The binder, an antibody Fv, covers a mostly helical surface of an archaeal DUF59 domain-containing protein. Nonpolar side chains lie among lysines and an arginine on the helices, while neighboring strands and loops add acidic and polar groups.

Target: MPASGMADRRLDKIRRRVATALSSWNDPHGHGPVTKTGALKGVDVDSNGEVKIAFTPSRPHCPCCLLDLAKMRKTLLQQKRVESVHIEVIGVLESSRWTKVINQ

Starting binder: VH: EVQLVESGGGLVKPGGSLKLSCTASGFTFSSYSMSWVRQTPEKRLEWVAFINRSGSLAYYPDTVKGRFTISRDNAENTLYLQMSSLKSEDTAIYYCARNRKDILNYWGLGTTLTVSS VL: DIQMTQSPSSLSASLGGRVTITCKASQDTLDWVAWYQHKPGKGPRLLIHYTNKLQPGIPSRFSGSGSGRDYSFSISNLEPEDVATYYCLQNILSYSFGAGTKLELK

The predicted pose of the binder on its target:
């Protein structure tokens, strides 16, 4: 009972930290927070601090969007108890190349 | 004390294959992502593979993709690099490195691969 | 990819002196630059990450600075054990190392 409750509270804390960071993350092209632009397609967090994000960049060929995603990944990775962050880029022509480059 | 000890290097002909091992001790191996980094004869350092804590995700630069496979056995505290279709450009000292939040904070002593006819 | 141009390629300095090594990135690294020390027969040793964050156990005479594309690494009060090759690394987009700087004492 105490061990399972401790794992649940840890997961809730990680989720809150990730949600806060994402809700304040503005699109680099002025479209507002990524949670409201439709760019953020999904977030998964586990109790081991592994975060997975599905994301569609607003301008799929723009180098500034690539660097912004790299910055987002690093920012989330610095959160307490976040141990890994994977951003899966989806819905654009170069999705697999972007995913490869960002997550290294 | 964190220790990473690579082994399995040697002399291989072009087109050949070789599997490197890295044995970890002094830390909880399964809690860390791991990387392979090589040093060329010109003394340049090049990242060649990454694997996450569980082994479910691996990444490679284009120079080795399709030829190298990183894997791990968390029960044996061992990291592997399976290399195939070897080229002379793969000649290097290969280091395993512990990765924490993208920081390569501990490296092994290295094992030397020479690809030569 | 991001290229790291490290200079100088070698340098020689006196015991107790100070040296500075620079790396210029081909694009902004958002301060994600690390510095490594490499001695023959050993693996590289992490000294500094995120531009200026000294690793635990590393003497404070090692320091780093910079922003954007321009980064510097300095060693003060040089000691005999500082003879090594030093590398910068960017890790904002994959990993790219500088070509290294070989430090010798006069």
């Amino acid at each position: 009972m105490p061990a399972s409750g401790m794992a649940d509270r840890r997961l809730d804390k990680i989720r809150r930290r990730v949600a806060t960071a994402l809700s304040s993350w503005n699109d680099p092209h002025g479209h507002g927070p990524v949670t409201k632009t439709g760019a953020l397609k999904g977030v998964d967090v586990d109790s081991n601090g592994e975060v997975k994000i599905a994301f569609t960049p607003s301008r799929p060929h723009c180098p500034c969007c690539l660097l912004d995603l790299a910055k987002m990944r690093k920012t989330l990775l610095q959160q307490k108890r976040v141990e890994s962050v994977h951003i899966e880029v989806i819905g654009v022509l170069e999705s697999s190349r972007w995913t490869k480059v960002i997550n290294q | 004390e964190v220790q990473l000890v690579e082994s399995g290097g040697g002399l291989v002909k072009p087109g050949g294959s070789l599997k490197l091992s890295c044995t970890a001790s002094g830390f909880t191996f399964s809690s860390y992502s791991m990387s392979w980094v090589r040093q060329t004869p010109e003394k340049r350092l090049e990242w060649v593979a990454f694997i996450n804590r569980s082994g479910s995700l691996a990444y490679y630069p284009d120079t080795v993709k399709g030829r190298f496979t990183i894997s791990r056995d968390n029960a044996e505290n061992t990291l592997y690099l399976q290399m195939s279709s070897l080229k002379s450009e793969d000649t290097a000292i290969y280091y395993c490195a512990r990765n924490r939040k993208d920081i390569l904070n501990y490296w092994g002593l290295g094992t030397t691969l020479t690809v030569s006819s | 990819d991001i290229q790291m141009t490290q200079s100088p390629s070698s340098l020689s300095a006196s015991l107790g002196g100070r040296v500075t090594i620079t790396c210029k990135a081909s694009q902004d690294t958002l301060d994600w630059v690390a510095w490594y020390q490499h001695k023959p027969g050993k693996g590289p040793r992490l000294l500094i990450h995120y531009t200026n964050k000294l690793q635990p156990g590393i003497p404070s005479r090692f320091s780093g600075s910079g922003s954007g594309r321009d980064y510097s690494f300095s060693i003060s009060n040089l000691e005999p054990e500082d003879v090594a090759t030093y590398y910068c690394l960017q890790n904002i987009l994959s990993y790219s190392f500088g070509a290294g700087t070989k430090l010798e004492l006069k």

Binder residues are marked HC (heavy chain) or LC (light chain), and unmarked residues belong to the target. Numbering is sequential along each chain. All structures and binding outcomes here are computed, not measured.

## Design 1

With HC R100→P, LC N91→T and LC S94→T, predicted affinity falls sharply from the start. Proline removes the HC R100 salt bridge to E83, and HC R53 loses its bridge to E50. LC T91 adds a hydrogen bond to K74, while LC T94 lacks the serine's bond to Q104. The lost charge pairs may outweigh the gain.

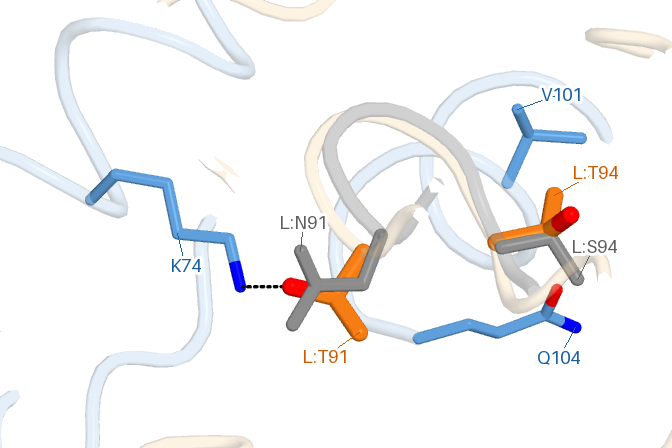
LC S94→T and LC N91→T near K74, V101 and Q104, with old side chains gray, new ones orange and target residues blue. Each close-up shows one of several predicted models, with close polar atoms joined by dashes; the text counts only contacts that most of the models share.

## Design 2

The pair HC R53→E and HC R100→N is predicted to bind far worse than the start. The arginines pair with E50 and E83, respectively, whereas the variant cannot be placed reliably. Removing both positive charges and adding a negative one probably suits this acidic patch poorly.

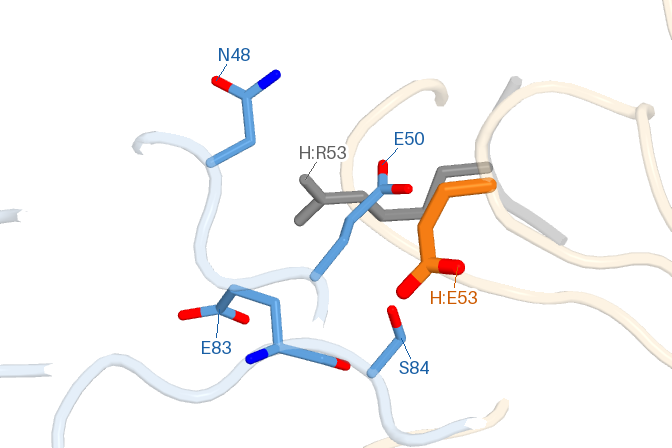
HC R53→E beside N48, E50 and E83.

## Design 3

HC D102→E with LC L30→M is inferior to the start by the score. Glutamate keeps the salt bridges to R73 and K74 but no longer rests against K74. Methionine, like leucine, contacts L67 and K71. These small differences do not clearly explain the decline.

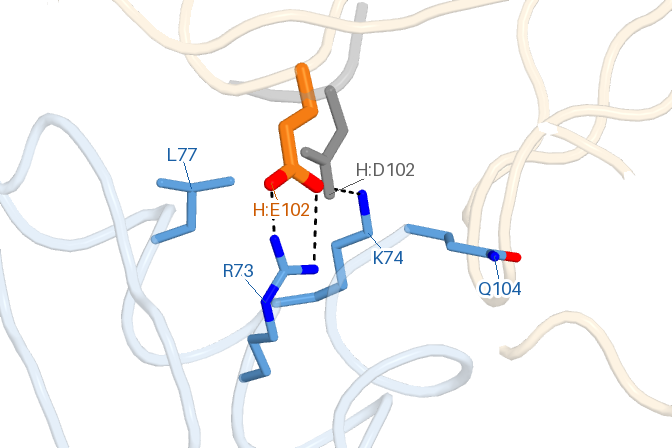
HC D102→E with R73, K74 and L77.

## Design 4

When HC L57→R, LC L30→N and LC S94→G are combined, predicted affinity rises, and this design becomes the running best. HC L57 only grazed H86, whereas arginine lies against it and forms a hydrogen bond, despite the like charge of nearby K52. LC N30 keeps K71 but releases L67. LC G94 trades the serine's bond to Q104 for a backbone hydrogen bond with V101, perhaps through glycine's flexibility. Elsewhere, HC R53 gains a salt bridge to E83 and HC Y59 loses its bond to H86. The benefit cannot be assigned to one substitution.

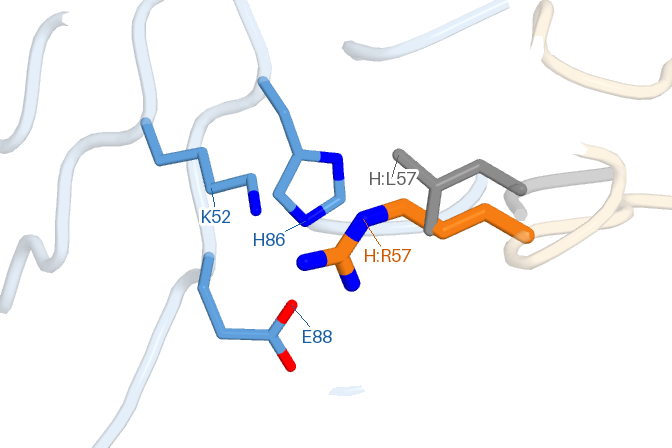
HC L57→R with K52, H86 and E88.

## Design 5

HC R57→L plus LC I92→E is far inferior to design 4 by the score. The restored leucine touches K52 and H86 but cannot hydrogen-bond to them. LC I92 nestles among L67, A70, K71 and K74, while glutamate makes only marginal contact there. Despite the lysines, this site appears to prefer a nonpolar group, although the reversion and a lost bridge from HC R53 to E83 may also contribute.

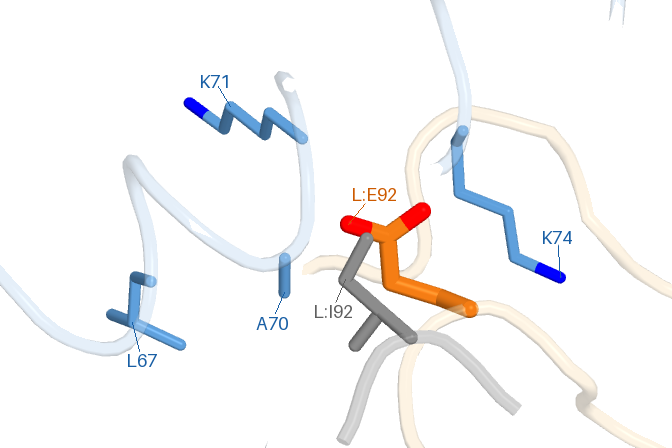
LC I92→E among L67, A70, K71 and K74.

## Design 6

After HC K101→L, LC I92→D and LC Y95→L, predicted affinity falls steeply from the running best, and no dependable complex emerges. Beforehand, HC K101 hydrogen-bonds to the backbone of L77 and V82, and LC Y95 rests on Q104. A leucine side chain cannot supply the lysine's bonds, and aspartate brings charge to the nonpolar site of LC I92. Either could account for the decline.

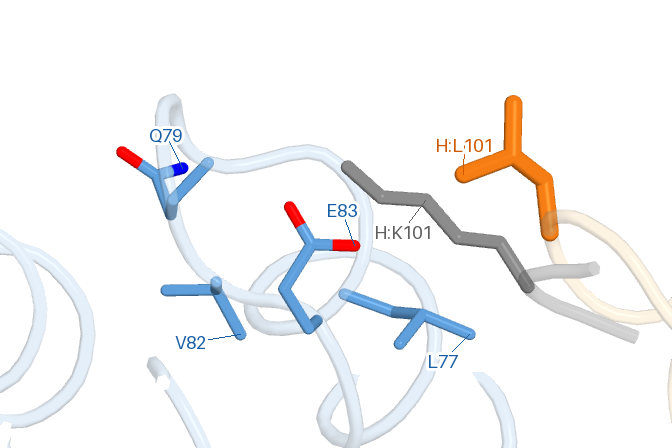
HC K101→L, overlaid on the earlier design's pose, near L77, Q79, V82 and E83.

## Design 7

HC N105→D and LC I92→L leave predicted affinity essentially unchanged, so design 4 remains the running best. Neither residue at HC 105 consistently reaches the target. LC L92 keeps L67, A70 and K71 but not K74, suggesting that another aliphatic side chain can serve. HC R53 and HC R100 both lose their bridges to E83, so these particular pairs may be dispensable while the arginines remain.

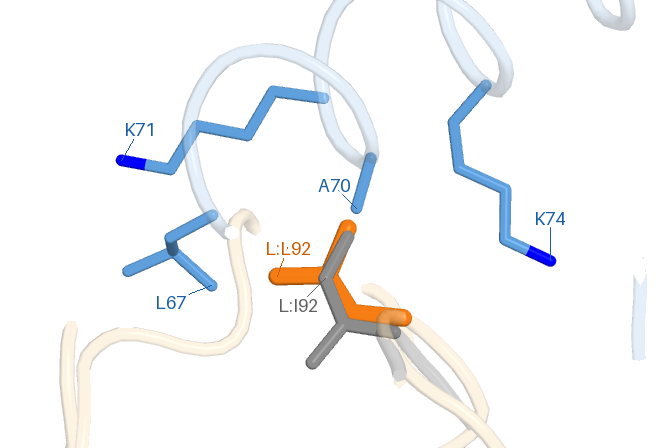
LC I92→L with L67, A70, K71 and K74.

## Design 8

A design carrying HC R53→H and LC N91→W is about level with the running best by the score and is not retained. Histidine exchanges the arginine's E83 contacts for a hydrogen bond to N48 and packing against N48 and E50. Tryptophan preserves the backbone bond to K74 and also leans on that residue. New hydrogen bonds from HC N52 to E50 and HC Y59 to H86 may help offset the lost charge.

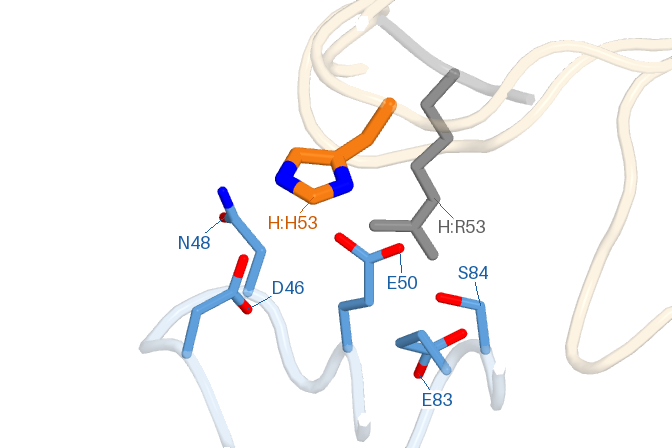
HC R53→H near N48, E50 and E83.

## Design 9

With HC F50→P, HC Y59→F and HC D102→P, the Fv is predicted to bind much worse, and its placement is uncertain. In the running best, HC F50 contacts Q104, HC Y59 contacts K100 and N103, and HC D102 pairs with R73 and K74. Proline cannot form those salt bridges, and two new prolines may distort the binding loops.

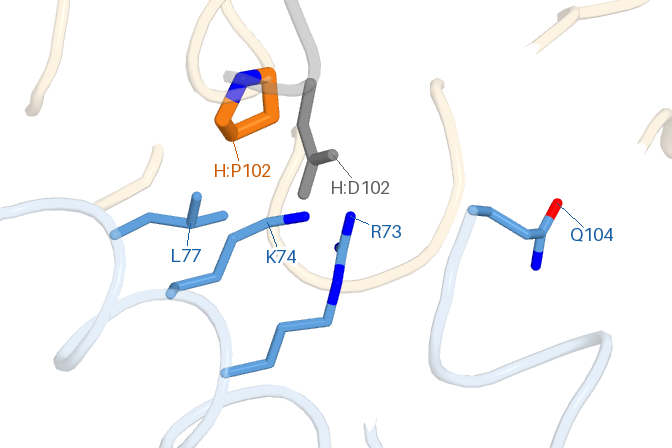
HC D102→P with R73, K74 and L77.

## Design 10

HC D102→E, LC I92→L and LC L93→I have little net effect on predicted affinity and are not carried forward. Glutamate retains both salt bridges, and LC L92 keeps A70, K71 and K74. LC I93 holds V101 but exchanges L66 and I102 for A70. Conserved charge and nonpolar character plausibly explain the tolerance.

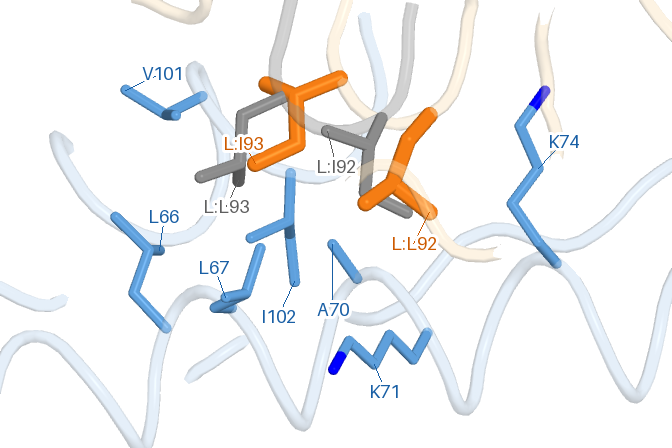
LC I92→L and LC L93→I with L66, L67, A70, K71, K74, V101 and I102.

## Design 11

The set HC N105→D, LC I92→L and LC L93→I is predicted to bind about as well as design 4, which stays the running best. HC 105 again makes no lasting contact. LC L92 covers only A70 and K71, while LC I93 leaves L66 and I102 for L67 and A70, keeping V101. This patch seems to accept several aliphatic arrangements.

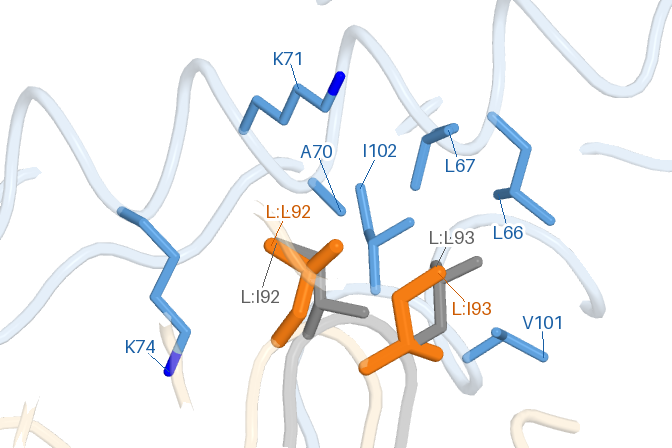
LC I92→L and LC L93→I beside L67, A70, K71 and V101.

## Design 12

For HC R100→K, LC N30→F and LC Y95→D, predicted affinity falls below the running best. Lysine keeps the charge but scarcely reaches E83, the arginine's partner, and HC R53 also loses E83. Aspartate gives up the tyrosine's packing on Q104. Phenylalanine adds L67 to the existing K71 contact, apparently too little to compensate.

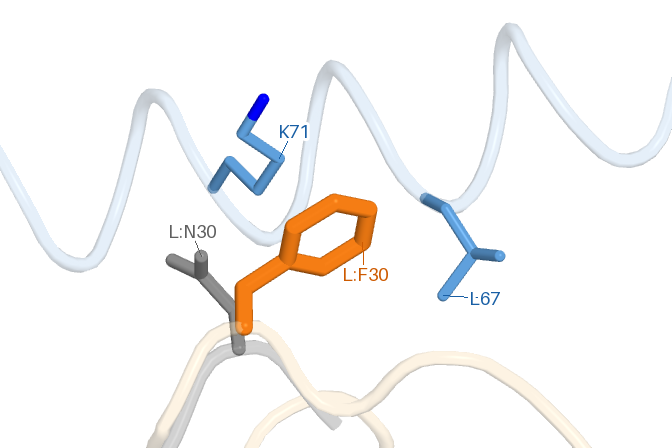
LC N30→F with L67 and K71.

## Design 13

HC F50→L together with HC D102→N is superior by the score and replaces design 4 as the running best. Leucine maintains the Q104 contact with less bulk. Asparagine gives up the salt bridges to R73 and K74 and the L77 contact, but still lies against K74 and hydrogen-bonds to R73 and the Q104 backbone. HC Y59 also gains Q104, while HC D62 loses its bridge to K100. A better fit around Q104 may explain the gain, though neither substitution is tested alone.

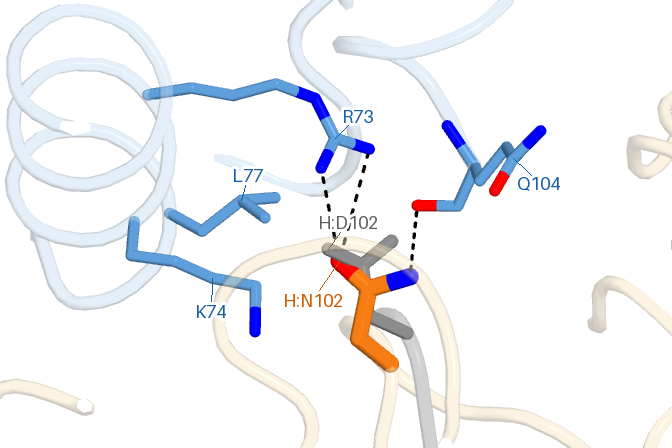
HC D102→N with R73, K74, L77 and Q104.

## Design 14

The variant with HC R53→K, HC Y59→L and LC Y95→S is predicted to bind worse than design 13. Lysine only brushes E50 and E83, both of which arginine bridges. HC L59 retains N103 and Q104 but loses K100, and LC S95 hardly reaches Q104, on which the tyrosine rests. The smaller side chains probably cover the surface less well.

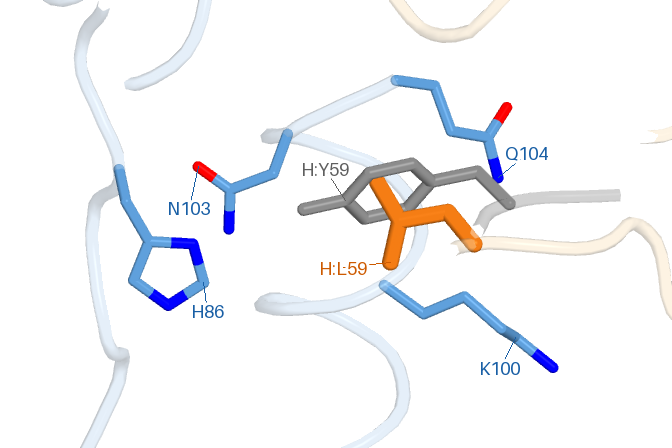
HC Y59→L near H86, K100, N103 and Q104.

## Design 15

Following HC L50→Y, LC Y50→F and LC N91→L, predicted affinity falls relative to the running best. HC Y50 loses the leucine's Q104 contact and merely grazes N103, and LC Y95 also leaves Q104. LC F50 sits more closely against Q78 than tyrosine does, and LC L91 keeps the backbone bond to K74. Looser packing around Q104 is a plausible cause.

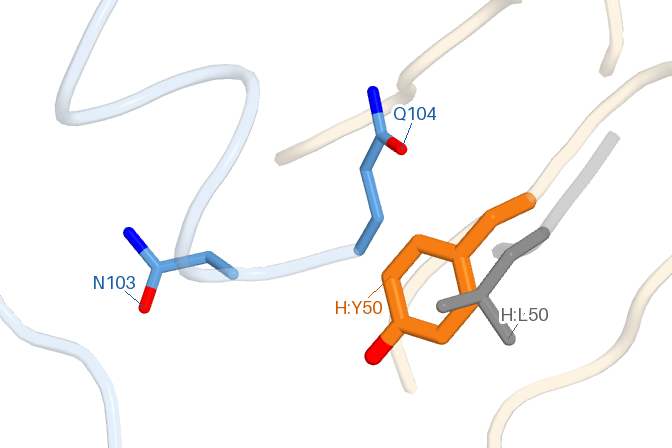
HC L50→Y with N103 and Q104.

## Final design and target preferences

Design 13 is the best overall and is predicted to bind far better than the start, with a confidently modelled interface. It carries HC F50→L, HC L57→R, HC D102→N, LC L30→N and LC S94→G.

Final binder: VH: EVQLVESGGGLVKPGGSLKLSCTASGFTFSSYSMSWVRQTPEKRLEWVALINRSGSRAYYPDTVKGRFTISRDNAENTLYLQMSSLKSEDTAIYYCARNRKNILNYWGLGTTLTVSS VL: DIQMTQSPSSLSASLGGRVTITCKASQDTNDWVAWYQHKPGKGPRLLIHYTNKLQPGIPSRFSGSGSGRDYSFSISNLEPEDVATYYCLQNILGYSFGAGTKLELK

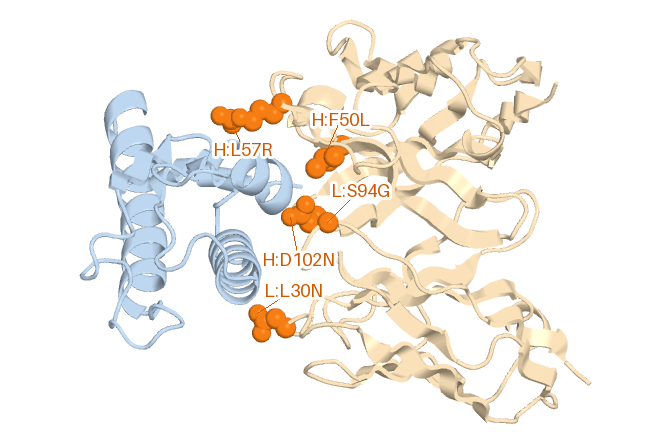
The final complex, with the target pale blue, the binder pale orange and side chains that differ from the start as orange spheres.

Because every design changes several residues, preferences at single positions are inferences. The predictions favor arginines at HC 53 and HC 100 facing E50 and E83, although histidine at HC 53 is tolerated in one combination. They also favor hydrogen-bond donation from HC K101 to the L77 and V82 backbone, and a long side chain such as HC R57 against H86. On the helical patch, LC 92 and LC 93 suit leucine or isoleucine. HC 102 suits a polar partner for R73 and K74 that need not be charged, while HC L50, HC Y59 and LC Y95 pack around Q104.

The predictions disfavor combinations that put acids at HC 53 or LC 92, prolines in the contacting heavy-chain loops, or smaller residues at LC 95.